Designing a minibinder against 3-dehydroquinate dehydratase

The surface that this binder covers is a mostly helical patch on 3-dehydroquinate dehydratase from unclassified Candidatus Altiarchaeales. It mixes nonpolar side chains, including tryptophan and methionine, with the charged groups of arginine, glutamate and lysine. The binder is 67 residues long and meets the patch with its first and second helices.

Target sequence: MICVPITEDNVEDAVKTANSIDCDIVEIRLDYLEDASKIDFLAKIKKPKIATCMPKWEGGRFGGGEEERIDILLSAIDFCQYVSIELGTSEKLRGDVVKKAKEKGVKVIVSYHDFKSTPSRDEIIKILKDEETAGADIAKAAFIPESASDVRKIMSVIGDKHIWIPVIVIAMGELGRMSRARSLLMGSYLTFASSGKGKESAPGQMSVQEIRETLKWLKK

Starting binder sequence: GRAELQALIEEVKALLDQAVEKVKNSGDEDDNADEDRLDYFLLQFFASLDNAEGLRELIRQIKAFLQ

Every structure and every effect on binding described here comes from computation, and none has been measured.

In the starting design, helix 1 of the binder lays Lys13, Leu16 and Val20 against target Trp217, while its Asp17 and Lys24 reach target Lys220. On helix 2, binder Asn32 and Asp36 meet target Arg152, and binder Glu35 and Asp39 form salt bridges with target Arg182. Further along that helix, Leu42, Leu43 and Phe46 together cover target Arg177, Met178, Met206, Glu210, Glu213 and Trp217. Each mutant is made from the best design so far and compared with it.

1. Asp17→Lys + Phe46→Asn. Binder Asp17, on helix 1, forms a salt bridge with target Lys220, and binder Phe46, on helix 2, rests against target Met206, Glu210 and Glu213. The pair is predicted to destabilize the complex strongly, so the starting design stays. The mutant cannot be placed reliably on the target, which leaves its contacts unknown. Plausibly, the new lysine repels target Lys220 while asparagine gives up a broad nonpolar surface, but this comparison cannot separate the two effects.

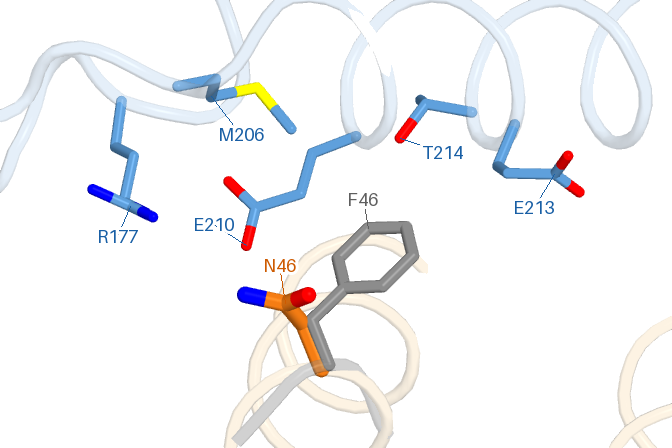
Phe46→Asn, with the mutant laid onto the earlier design's pose, showing the old side chain in gray, the new one in orange and target Arg177, Met206, Glu210, Glu213 and Thr214 in blue. Each close-up shows one of several predicted models, with close polar atoms joined by dashes; the text goes by what most predictions agree on, which may be fewer bonds.

2. Asp36→Glu + Phe46→Asn. The same replacement of the ring beside target Met206, Glu210 and Glu213 now accompanies a change to binder Asp36, the helix 2 partner of target Arg152. This mutant is predicted to destabilize the complex and is set aside. Again, no dependable binding arrangement emerges. Glutamate keeps the negative charge, so the missing ring is the likelier cause, although a longer acid could also fit the arginine less well.

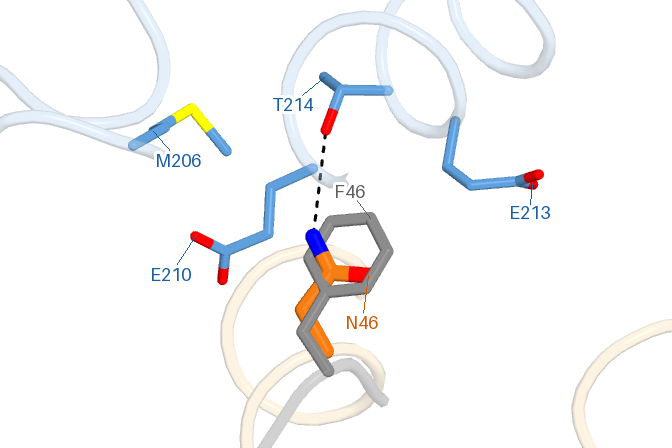
Phe46→Asn beside target Met206, Glu210, Glu213 and Thr214.

3. Phe46→Ser. Here the only change is to the binder ring that covers target Met206, Glu210 and Glu213. The substitution is predicted to destabilize the complex, and the starting design remains the best so far. How the mutant sits is uncertain, but the loss can now be assigned to position 46. A phenyl ring can lie against both methionine and the methylene groups of glutamate, whereas serine is probably too small and polar to do so.

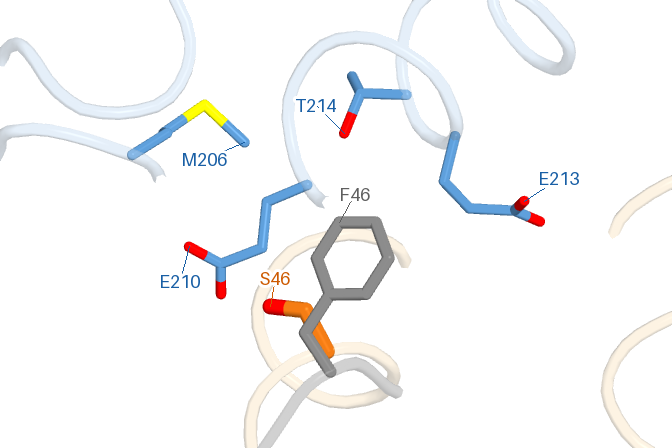
Phe46→Ser with target Met206, Glu210, Glu213 and Thr214.

4. Leu42→Ile. Binder Leu42, on helix 2, touches both Met178 and Trp217 of the target. The mutation is predicted to stabilize the complex greatly, and it is carried forward. Ile42 has the same partners, while target Trp217 gains contact with binder Phe46 and loses contact with binder Lys13. Isoleucine is the same size as leucine but branches closer to the backbone, a shape that may fit better between these nonpolar side chains. The contacts alone do not explain so large a gain.

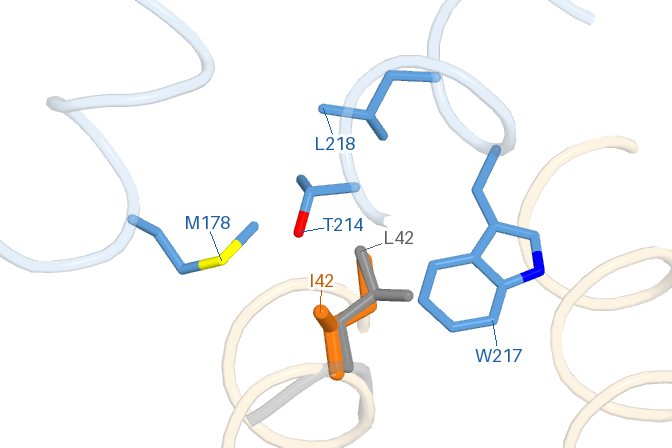
Leu42→Ile among target Met178, Thr214, Trp217 and Leu218.

5. Asp39→Asn. On helix 2, binder Asp39 lies against target Met178 and Arg182 and forms a salt bridge with the latter. A strong destabilization of the complex is predicted, so aspartate stays. Asn39 still touches the methionine but offers the arginine only a hydrogen bond, and binder Lys24 no longer leans on target Lys220. Because aspartate and asparagine are so close in shape, the negative charge is probably what matters at this position.

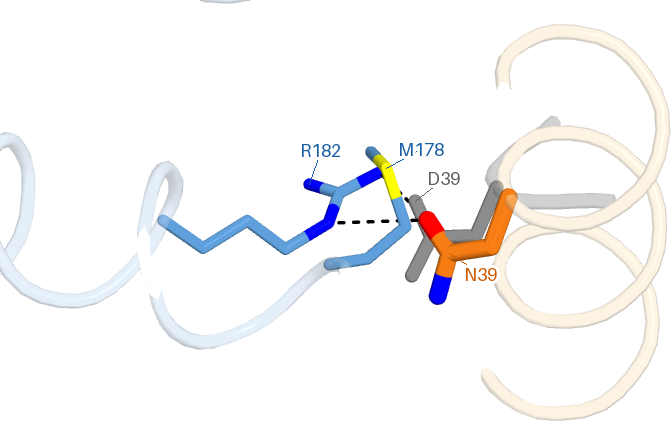
Asp39→Asn next to target Met178 and Arg182.

6. Phe45→Ala. In the best design so far, binder Phe45 on helix 2 sits against target Trp217. Shortening it to a methyl group is predicted to destabilize the complex, and the mutation is not kept. Ala45 makes no lasting contact with the target, and a hydrogen bond from binder Asp17 to target Trp217 also disappears. The ring likely helps to bury the tryptophan, which alanine is too short to cover.

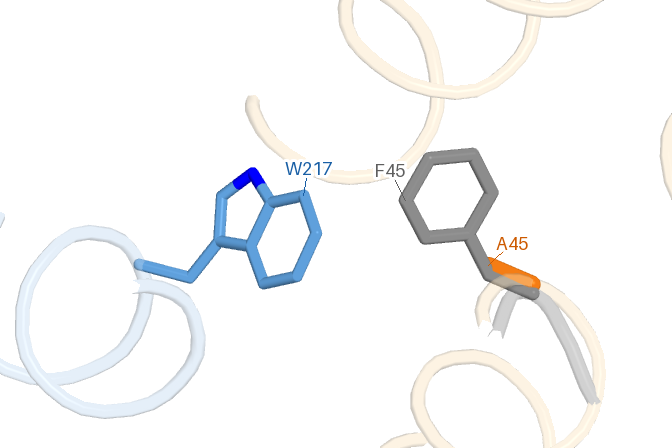
Phe45→Ala and target Trp217.

7. Ile42→Tyr + Leu43→Val. These neighbors on binder helix 2 both touch target Met178, the first also reaching target Trp217 and the second target Arg177. Together the mutations are predicted to destabilize the complex severely, and neither is retained. The modelled placement is too doubtful to read contacts from. Tyrosine may be too bulky for the space that isoleucine fills, and valine may fall short of leucine's partners. Either or both could account for the loss.

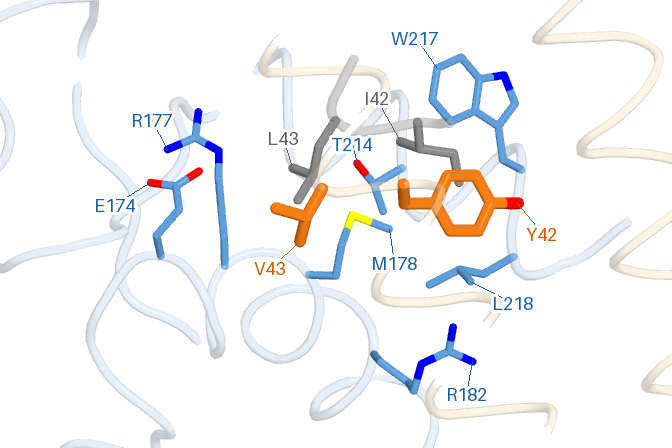
Ile42→Tyr + Leu43→Val with target residues including Arg177, Met178, Arg182 and Trp217.

8. Phe46→Leu. Binder Phe46 now contacts target Trp217 as well as Met206, Glu210 and Glu213. Leucine here is predicted to destabilize the complex strongly, so phenylalanine remains. Leu46 reaches only target Glu210. Elsewhere, binder Lys13 regains target Trp217 and binder Val20 meets target Lys220, without making up the difference. Nonpolar character alone seems insufficient at position 46, where the breadth of a flat ring probably serves to span the site.

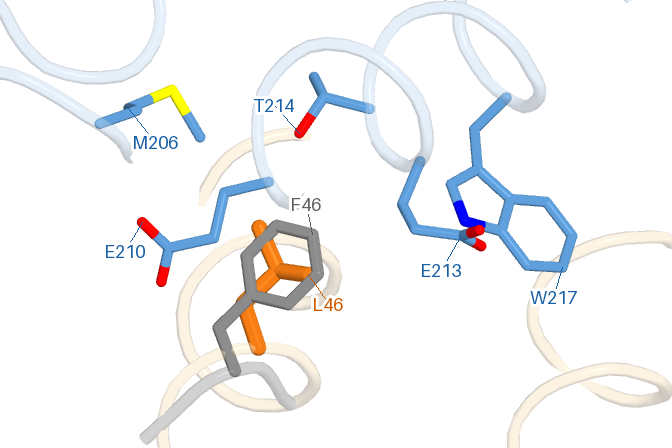
Phe46→Leu facing target Met206, Glu210, Glu213, Thr214 and Trp217.

9. Phe45→Met + Phe46→Trp. Both binder rings touch target Trp217, and the second also covers target Met206, Glu210 and Glu213. The combination is predicted to destabilize the complex, leaving the best design so far unchanged. Met45 keeps contact with the target tryptophan, which binder Lys13 also rejoins. Trp46 adds a hydrogen bond to target Thr214 and retains the old partners except for Met206. Losing that contact, or trading a rigid ring for a flexible chain at position 45, may outweigh the new bond, but neither mutation is tested alone.

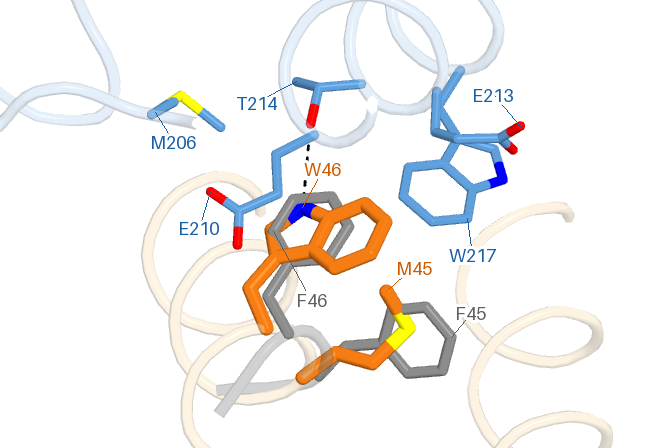
Phe45→Met + Phe46→Trp near target Met206, Glu210, Glu213, Thr214 and Trp217.

10. Leu16→Ile. From helix 1, binder Leu16 presses against target Trp217. The exchange is predicted to stabilize the complex, and Ile16 joins Ile42 in the best design so far. The new side chain touches the same tryptophan and no other contact changes, so the contacts offer no clear explanation. A closer fit to the indole ring is one possibility.

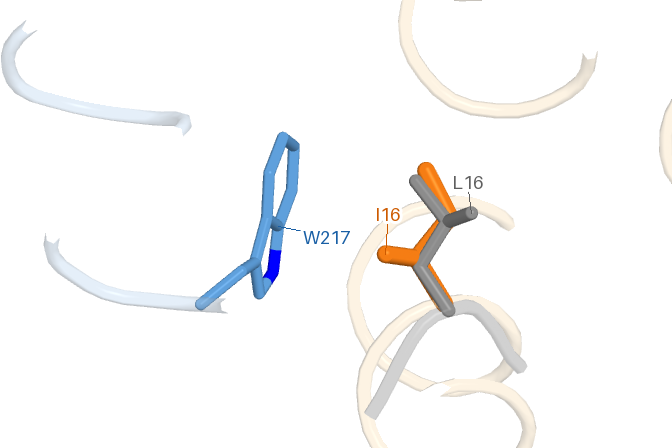
Leu16→Ile beside target Trp217.

11. Asp17→Glu + Phe45→Tyr. Binder Asp17 makes a salt bridge with target Lys220 and a hydrogen bond with target Trp217, the residue on which binder Phe45 rests. This mutant is predicted to stabilize the complex, and both mutations are carried forward. Tyr45 stays against the tryptophan, whereas Glu17 only grazes it and makes neither of the old polar bonds. Binder Phe46 also loses touch with that tryptophan. These losses do not explain the gain. Glutamate favors a helix more than aspartate does, and tyrosine may suit a partly exposed site, but neither mutation can be credited separately.

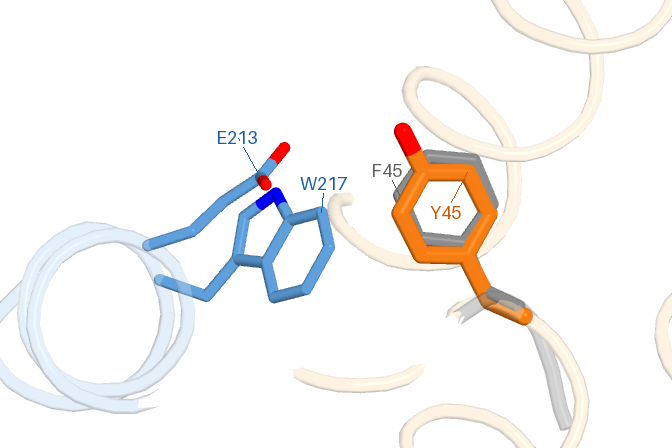
Phe45→Tyr with target Glu213 and Trp217.

12. Lys24→Arg. Binder Lys24, on helix 1, lies along target Lys220 and hydrogen-bonds to its backbone. The predicted stability of the complex is essentially unchanged, and lysine is retained. Arg24 keeps both interactions and adds a hydrogen bond to the backbone of target Leu218. Surface hydrogen bonds compete with water, which may be why the extra one brings no clear benefit.

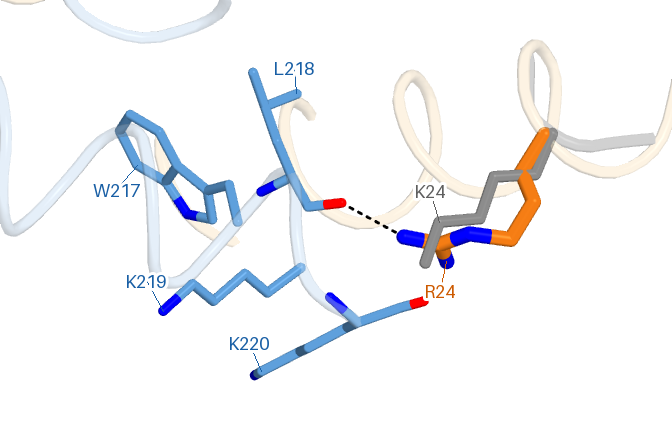
Lys24→Arg alongside target Trp217, Leu218, Lys219 and Lys220.

13. Asp31→Ala. Binder Asp31 sits early in helix 2 and has no persistent contact with the target. Alanine is predicted neither to stabilize nor to destabilize the complex appreciably, and it is not adopted. Ala31 likewise finds no regular partner. The contrast with binder Asp39 suggests that an acid's value depends on its pairing with the target more than on its contribution to overall charge.

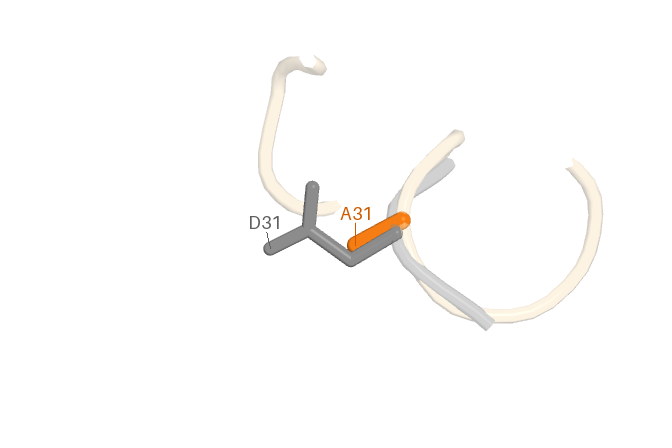
Asp31→Ala, with no target residue near enough to be drawn.

14. Leu38→Gln + Phe46→Lys. On helix 2, binder Leu38 brushes target Arg182 and Leu218, while binder Phe46 covers target Met206, Glu210 and Glu213. The pair is predicted to destabilize the complex greatly and is discarded. No trustworthy bound structure is obtained. Lysine might seem a natural partner for the target glutamates, but the result is consistent with this site preferring a ring across their carbon chains. Making position 38 polar may add a cost of its own.

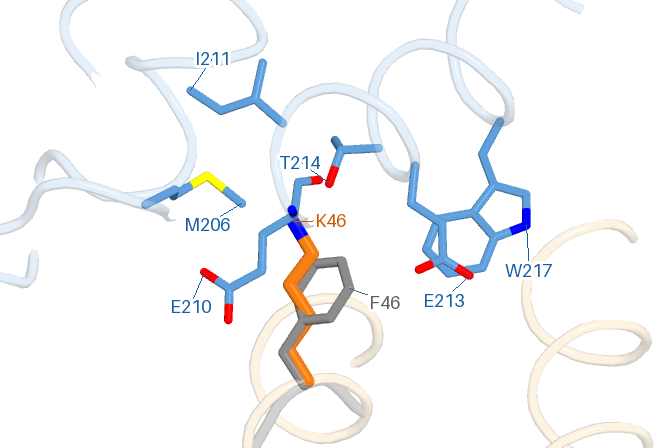
Phe46→Lys, with the mutant laid onto the earlier design's pose, near target Met206, Glu210, Ile211, Glu213, Thr214 and Trp217.

15. Glu17→Pro. Binder Glu17, on helix 1, has only a glancing contact with target Trp217. The mutation is predicted to leave the complex about as stable as before, so glutamate stays. Pro17 settles against the tryptophan, which regains contact with binder Phe46 and loses it with binder Lys13. Proline usually strains a helix, and the added packing may offset that cost here.

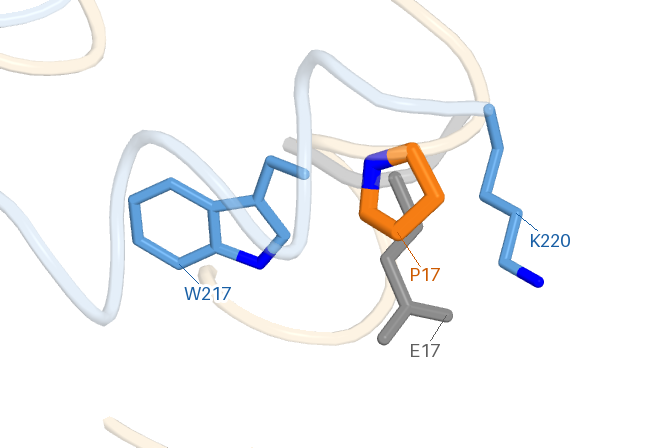
Glu17→Pro near target Trp217 and Lys220.

The best design overall is mutant 11, which carries Leu16→Ile + Asp17→Glu + Leu42→Ile + Phe45→Tyr. Together these mutations are predicted to stabilize the complex greatly relative to the start. The interface is modelled with confidence, and in it binder Lys13 both touches target Trp217 and forms a salt bridge with target Glu213.

Final binder sequence: GRAELQALIEEVKALIEQAVEKVKNSGDEDDNADEDRLDYFILQYFASLDNAEGLRELIRQIKAFLQ

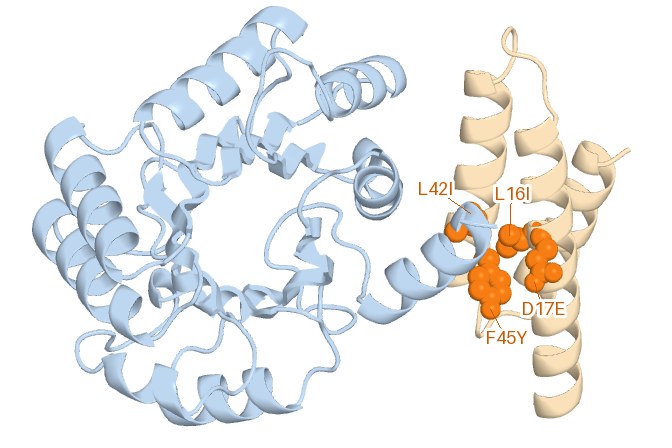
The whole final complex, with the target in pale blue, the binder in pale orange and the side chains that differ from the start as orange spheres.

For this target, the predictions favor a binder that surrounds target Trp217 and Met178 with closely fitting nonpolar side chains. Isoleucine is preferred to leucine at binder position 16 and especially at 42. Position 45 favors an aromatic ring, and position 46 favors phenylalanine, spread across target Met206, Glu210 and Glu213. Beside this packing, binder position 39 does best with a negative charge facing target Arg182. Binder Glu35 and Asp36 supply further modelled salt bridges to target Arg182 and Arg152, and binder Leu43 covers target Arg177 and Met178, although none of these three is tested alone.

The predictions argue against neutralizing position 39, trimming position 45 to alanine, or putting a small polar or aliphatic side chain at 46. Tyrosine at 42 and tryptophan or lysine at 46 are also disfavored, with the caution that each appears only alongside a second mutation. Binder positions 17, 24 and 31 each accept a substitution with little predicted effect, so they appear to leave more freedom of choice.